# Designing a minibinder for a DUF2202 protein

The target is a bacterial DUF2202 domain-containing protein.

Target sequence: MKIKNSAVSSSLTQTDVTKLLYMIEEEKMARDVYDALYEQTGLSIFDKISDSEQTHYSTLLKTASKLGVDTGSLSTQAGVFTDVTVQSLYDQLILQGSQSTSNAIGVGILIEETDISDLQTSIDETTVSSLDQVYSNLLNASLNHLWAFDSIA

Starting binder: QSVFSEAQREAIRNFRGIFLANANKEDRREATEAILEFFRSLRSIKNLTKEQADAILQTFLKAMEEVVKGSELLKRILEEFKEAWNEAAKQ

Co-folded model of the target and the binder:
Amino acid sequence: MKIKNSAVSSSLTQTDVTKLLYMIEEEKMARDVYDALYEQTGLSIFDKISDSEQTHYSTLLKTASKLGVDTGSLSTQAGVFTDVTVQSLYDQLILQGSQSTSNAIGVGILIEETDISDLQTSIDETTVSSLDQVYSNLLNASLNHLWAFDSIA
Amino acid sequence: QSVFSEAQREAIRNFRGIFLANANKEDRREATEAILEFFRSLRSIKNLTKEQADAILQTFLKAMEEVVKGSELLKRILEEFKEAWNEAAKQ
């Protein structure tokens, strides 16, 4: 009988894979929305936070590679997403954020709150320590992004 | 719109980092919820004063006291945050 502790590689569940693929697209969606809102508003907060989201997106892709999760089905085109829920959210947020600078800032708040909620759900559902760690780091960063948007709202 | 100094903002960021490194998943989740409520409360008040922000912080601290109730380590982390916050508030 072998007893594995929490540090031993547990097998990825299908839920882990599904959540990871979703979170990759969600981080890309945040980057893509912030890029568009930066172009529209000229506000540096969108450019800075977009750079952070690019890093989050790249980190999750690297994590997927290390865990053997295939990301080949995911679109790499700006504004295009394989997951229909992510695509629908992107389309709605672009429409909402394009109406005014105030709306653009509100979109930033909504994205960060959504990201924090989805990261927390993914943390709650995983027993894989590398996923727990990467999601927790991203969640902490998203709290900083949220506070930055709150400071100018 | 920021009623908190950079030193106060740094104290909050440091607290979150230390808390996340030492808390179990459930306590991290509860702390995140308290932090989100703290942000929502600040956002809900137009032209937020320092007195209002301090009151909202006290509500946050009460919520965190419940989160850390079962852990002497987390209680100490929370007390260290309160000390850092009070020092930062003098600047």

All structures and binding effects described here are computed rather than measured.

## Step 1: L36I/F39A

In the binder's second helix, Leu36 rests against target Ile116 and Leu143, and Phe39 against target Leu143, Leu146 and Trp147. Would L36I/F39A hurt the binder's predicted grip?

Yes, it is expected to weaken binding greatly, and the starting design remains the running best. Both new side chains only graze the target. Lost hydrophobic packing is the likely cause, though neither mutation can be singled out.

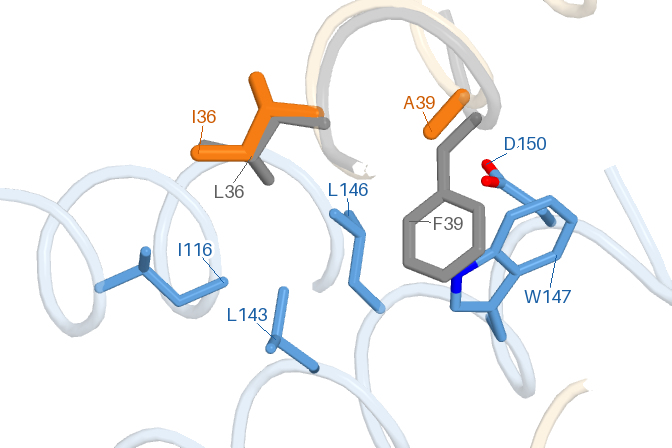
L36I/F39A beside target Ile116, Leu143, Leu146 and Trp147, with old side chains gray, new ones orange and target residues blue. Dashes in these pictures mark polar contacts in a single prediction; the discussion ignores those that don't recur across predictions.

## Step 2: F39M

Binder Phe39 lies on the hydrophobic patch of target Leu143, Leu146 and Trp147. Does F39M reduce the computed affinity?

No, the prediction is about the same, and the running best is unchanged. Met39 gives up target Leu143 but still covers Leu146 and Trp147, suggesting that a long nonpolar side chain can stand in for the ring.

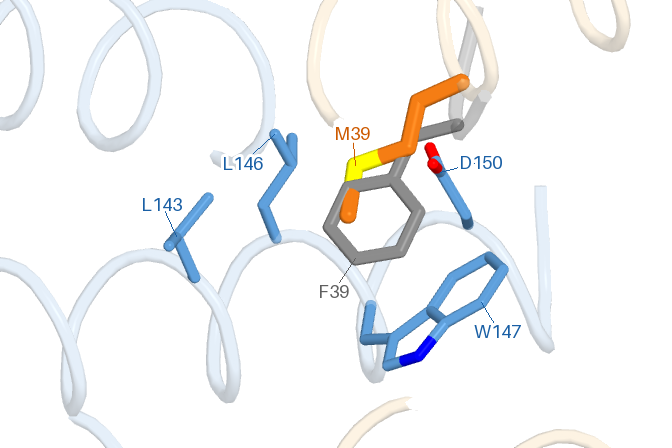
F39M with target Leu143, Leu146, Trp147 and Asp150.

## Step 3: Q1M/R9F

Binder Gln1, in the opening loop, brushes target Ser151, while Arg9 in the first helix leans on target Trp147. Does Q1M/R9F improve modelled binding?

No, it makes predicted binding worse and is dropped. Met1 and Phe9 make much the same contacts as before. Elsewhere, binder Leu20 leaves target Asn140, and binder Arg40 gains a salt bridge to target Glu113. These mixed shifts offer no clear explanation.

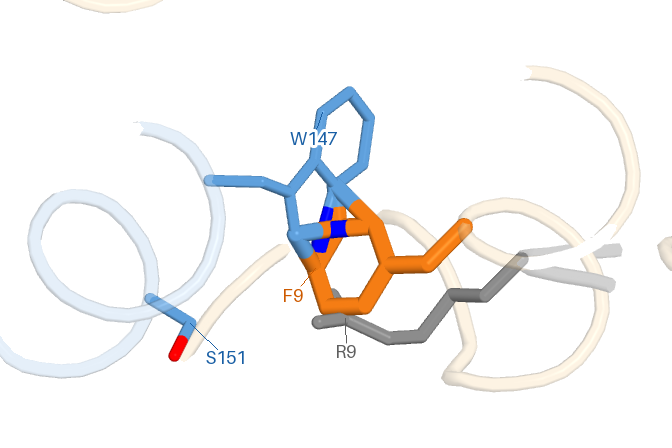
R9F beside target Trp147 and Ser151.

## Step 4: Q1D/R28Y

Binder Gln1 lightly touches target Ser151, and Arg28 in the second helix forms a salt bridge with target Asp132. Would Q1D/R28Y strengthen the modelled grip?

No, the predicted grip is far weaker, so the starting design stays. The variant cannot be placed reliably on the target, leaving its contacts unknown. A bulky tyrosine may fit poorly at position 28, but the new charge at position 1 could also contribute.

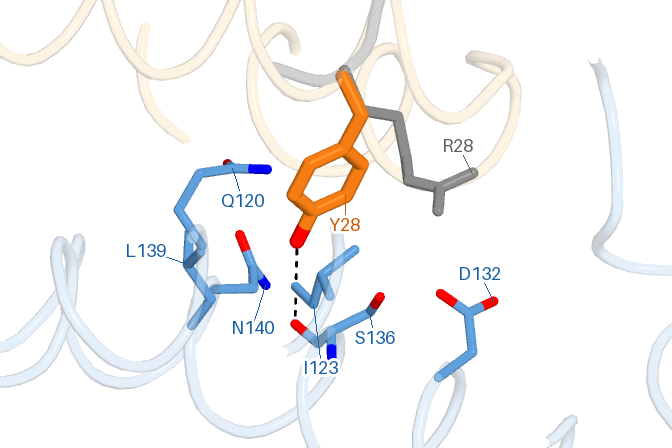
R28Y with target Ile123, Asp132, Ser136 and Leu139.

## Step 5: R16I

Arg16, in the binder's first helix, hydrogen-bonds to target Asn140 and Asn144 and lies against target Leu143. Would R16I hurt the predicted grip?

No, it is expected to improve it, and this variant becomes the running best. Ile16 keeps the Leu143 contact without the hydrogen bonds. Binder Arg9 gains a backbone hydrogen bond to target Trp147, while binder Lys25 loses its salt bridge to target Asp132 and binder Phe39 leaves Leu143. A compact hydrophobic residue plausibly suits the target's leucine better, and surface hydrogen bonds often add little because water competes for them.

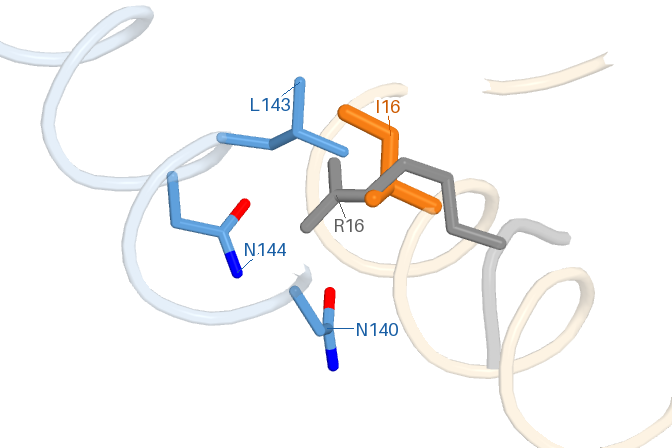
R16I beside target Asn140, Leu143 and Asn144.

## Step 6: R28Q/F39M

Binder Arg28 now pairs with target Asp132 and both touches and hydrogen-bonds to target Ser136. Binder Phe39 covers target Leu146 and Trp147. Does R28Q/F39M reduce the computed affinity?

No, predicted affinity rises, and both mutations join the running best. Gln28 keeps the hydrogen bond to Ser136 and trades the salt bridge for packing against target Leu139. Met39 retains the ring's partners, binder Thr32 settles on target Leu143, and binder Phe38 reaches Trp147. Since F39M alone is neutral in step 2, glutamine is the likelier contributor, but that comparison lacks R16I and cannot settle the matter.

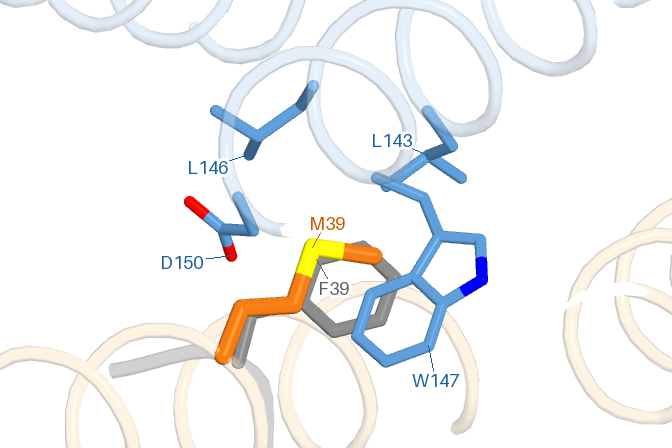
F39M alongside target Leu143, Leu146, Trp147 and Asp150.

## Step 7: I12S/G17I

In the binder's first helix, Ile12 sits against target Trp147 and Gly17 just reaches target Asn140. Does I12S/G17I improve modelled binding?

No, binding is predicted to worsen, and neither mutation is kept. Ser12 still meets Trp147, Ile17 makes a backbone hydrogen bond to Asn140, and binder Ile16 gains contact with target Asn144. Small, polar serine may shield the tryptophan less well, although a cost from Ile17 is also possible.

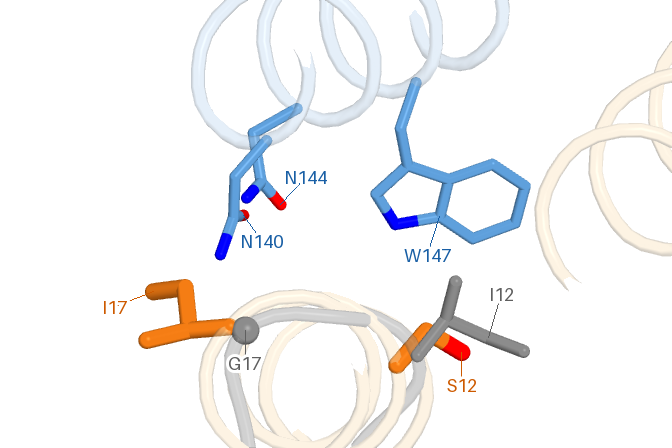
I12S/G17I with target Asn140, Asn144 and Trp147.

## Step 8: L20S

Leu20, further along the binder's first helix, rests on target Asn140. Would L20S strengthen the predicted grip?

No, computed binding stays roughly where it was, and leucine is retained. Ser20 still contacts Asn140, so a large hydrophobic residue seems unnecessary here. Binder Arg29 gains a salt bridge to target Asp124, perhaps offsetting the contacts that binder Gln28 and Thr32 lose with target Ser136, Leu139 and Leu143.

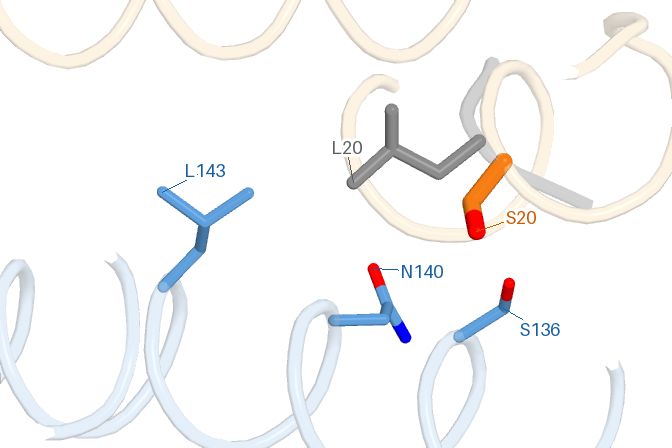
L20S beside target Ser136, Asn140 and Leu143.

## Step 9: R13Y/K25L

Binder Arg13, in the first helix, touches target Asn144. Lys25, in the second, lies on target Ile123 and hydrogen-bonds to the target backbone at Ile123 and Thr126. Would R13Y/K25L hurt the modelled grip?

No, binding is predicted to hold steady, and the running best stands. Tyr13 contacts target Trp147 as well as Asn144, while Leu25 loses the hydrogen bonds and rests on target Asp132. Among other shifts, binder Arg29 pairs with target Asp124 and binder Ile16 leaves target Leu143. Gains and losses may cancel.

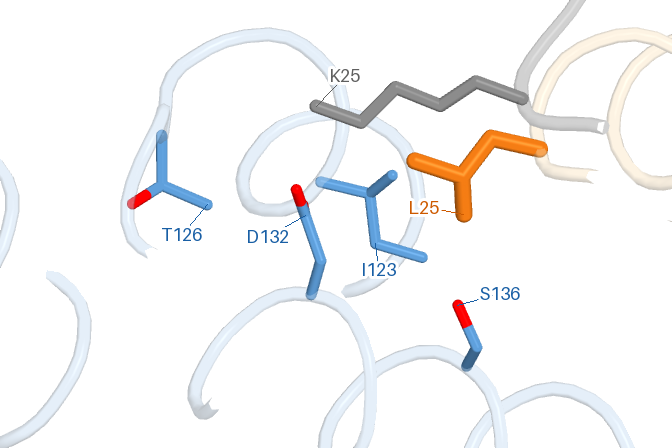
K25L with target Ile123, Thr126, Asp132 and Ser136.

## Step 10: R9E/R40V

Binder Arg9 lies against target Trp147 and Ser151, with a backbone hydrogen bond to the tryptophan. Arg40, in the binder's second helix, forms a salt bridge with target Glu113. Does R9E/R40V reduce the computed affinity?

Yes, predicted affinity falls sharply, and both arginines stay. Glu9 still touches Trp147 and hydrogen-bonds to it and Ser151, but Val40 hardly reaches Glu113, and binder Thr32 leaves target Leu143. Removing positive charges and adding a negative one probably suits this acidic part of the target poorly, though each mutation's share is unknown.

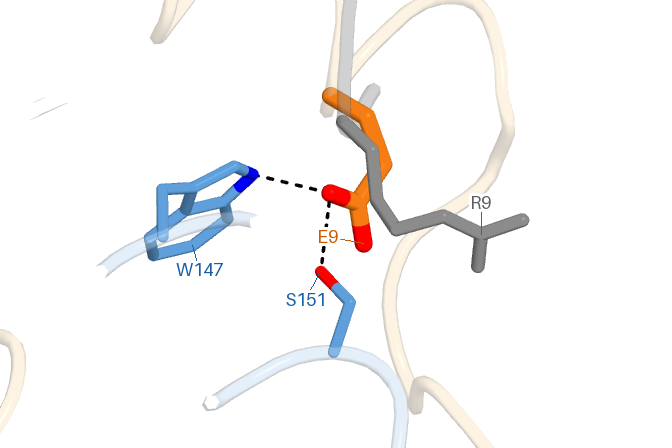
R9E beside target Trp147 and Ser151.

## Step 11: R13E

Binder Arg13 rests against target Asn144. Does R13E improve modelled binding?

No, it is predicted to be roughly neutral and is not carried forward. Glu13 makes the same contact, which suggests that the sign of the charge matters little beside this uncharged target residue.

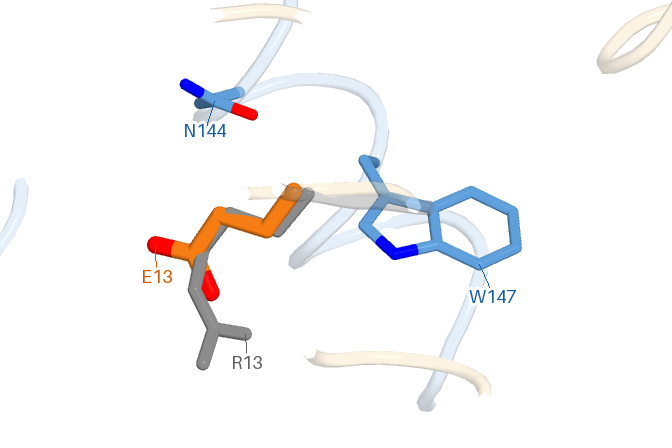
R13E with target Asn144 and Trp147.

## Step 12: L20K/R43L

Binder Leu20 touches target Asn140. Arg43, in the binder's second helix, presses against target Ile109 and Asp150 and forms salt bridges with target Glu113 and Asp150. Would L20K/R43L strengthen the computed grip?

No, the predicted grip weakens drastically, and the pair is discarded. No dependable bound arrangement emerges. Leucine cannot form salt bridges, and position 20 tolerates serine, so R43L is the stronger suspect. Lysine at position 20 could still carry its own penalty.

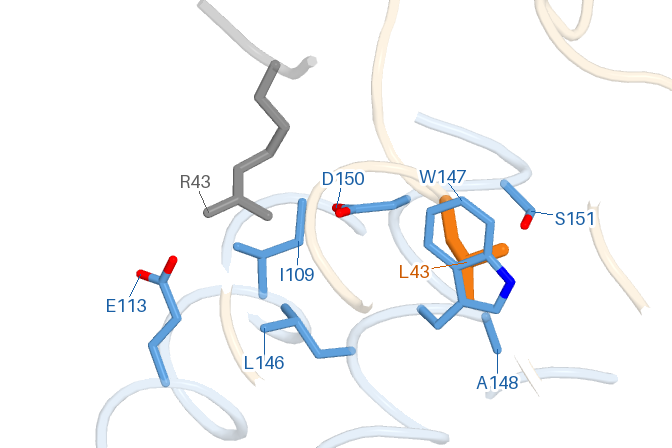
R43L, overlaid on the earlier design's pose, with target Ile109, Glu113, Leu146 and Asp150.

## Step 13: S2N/I12F

Ser2, in the binder's opening loop, has no lasting contact with the target, while binder Ile12 leans on target Trp147. Would S2N/I12F hurt the modelled grip?

No, it is predicted to improve it, and both mutations enter the running best. Asn2 skims target Ser151, and Phe12 lies against Trp147. Binder Arg29 gains a salt bridge to target Asp124, although binder Thr32 and Leu36 lose packing with target Leu143, as does binder Arg43 with target Asp150. A broad aromatic face may complement the tryptophan better than isoleucine does, but I12F is not tested alone.

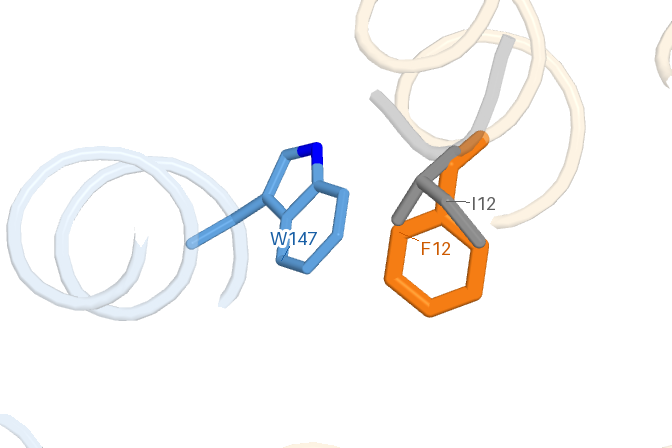
I12F beside target Trp147.

## Step 14: R13F

Binder Arg13 now touches both Asn144 and Trp147 of the target. Does R13F reduce the computed affinity?

Yes, the predicted loss is large, and arginine stays. Phe13 keeps both partners and reaches target Leu143, which binder Ile16 loses. Binder Arg9 shifts its hydrogen bonding from Trp147 to Asn144, and binder Lys25 loses packing against target Ile123. Tyrosine is tolerated here in step 9, alongside K25L, so a ring alone is an unlikely explanation. Crowding beside the newly added Phe12 may be disturbing the fit.

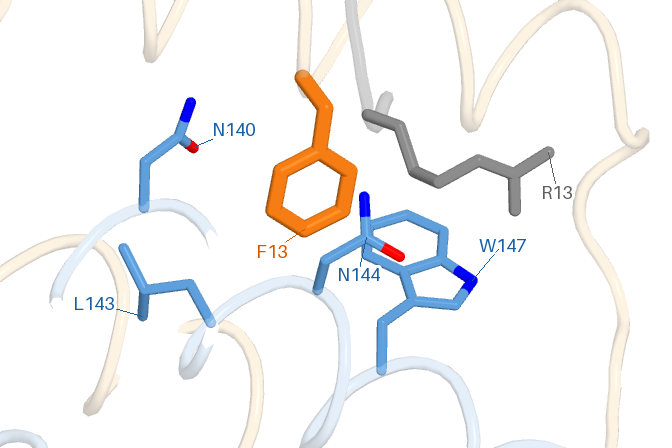
R13F with target Asn140, Leu143, Asn144 and Trp147.

## Step 15: R29E

Arg29, in the binder's second helix, rests on target Gln120 and forms a salt bridge with target Asp124. Does R29E improve modelled binding?

No, the predicted effect is about neutral, and the running best is unchanged. Glu29 keeps the Gln120 contact while bringing a like charge near Asp124. The salt bridge apparently contributes little, or a new backbone hydrogen bond between binder Gln1 and target Ala153 compensates.

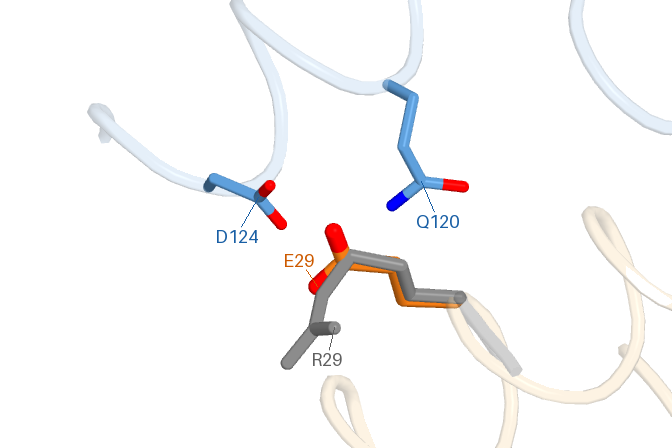
R29E beside target Gln120 and Asp124.

## Step 16: R9V/T32S

Binder Arg9 contacts target Trp147 and Ser151, with its backbone hydrogen bond to Trp147. Thr32, in the binder's second helix, grazes target Ile116, Gln120, Leu139 and Leu143. Would R9V/T32S strengthen the computed grip?

No, it weakens the predicted grip and is set aside. Val9 preserves the arginine's contacts, and Ser32 still touches the target only lightly. Binder Arg13 loses target Asn144 and Trp147, while binder Ile16, Gly17 and Leu36 gain contacts. The cause is unclear, although every variant replacing Arg9 fares worse, always with a second mutation present.

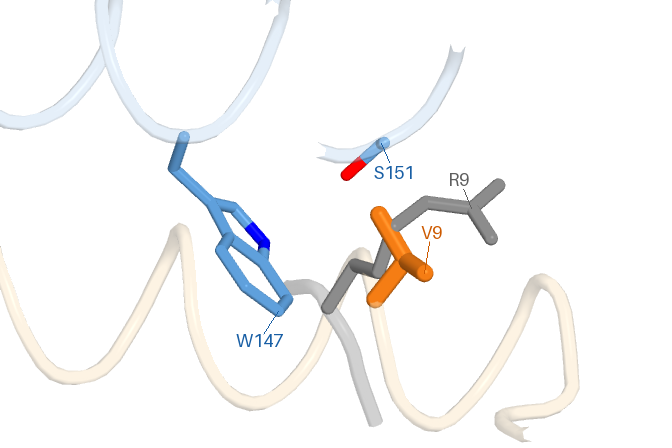
R9V with target Trp147 and Ser151.

## The final design

The overall best design comes from step 13 and carries S2N/I12F/R16I/R28Q/F39M. It is predicted to bind far better than the starting design, with a confidently modelled interface.

Final binder: QNVFSEAQREAFRNFIGIFLANANKEDQREATEAILEFMRSLRSIKNLTKEQADAILQTFLKAMEEVVKGSELLKRILEEFKEAWNEAAKQ

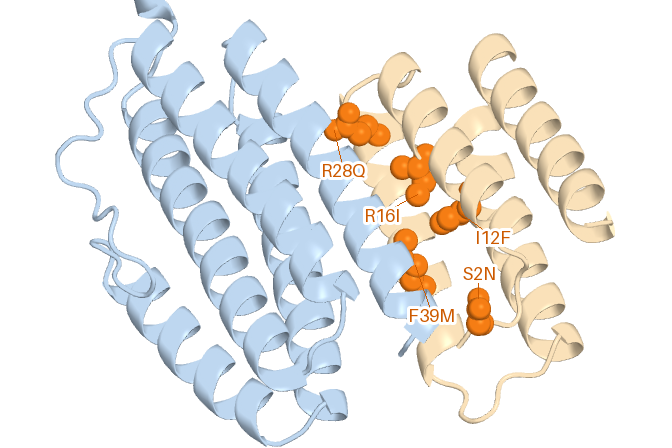
The final complex, with the target pale blue, the binder pale orange and side chains that differ from the start as orange spheres.

## What this target wants from a binder

The predictions favor nonpolar cover for target Leu143, Leu146 and Trp147. Isoleucine at binder position 16 is the only gain traced to a single mutation. Paired mutations support phenylalanine at binder position 12 and glutamine at 28, near target Leu139. Binder position 39 accepts methionine or phenylalanine, with Leu36 nearby covering target Ile116.

They also favor keeping binder Arg40 and Arg43 opposite the acidic patch of target Glu113 and Asp150, and binder Arg9 beside target Trp147, though this evidence all comes from paired mutations. The binder is more forgiving elsewhere, tolerating serine at 20 and glutamate at 13 or 29.

The computed results argue against phenylalanine at binder position 13 next to Phe12 and, less directly, against tyrosine at 28 and small side chains at 12 or 39.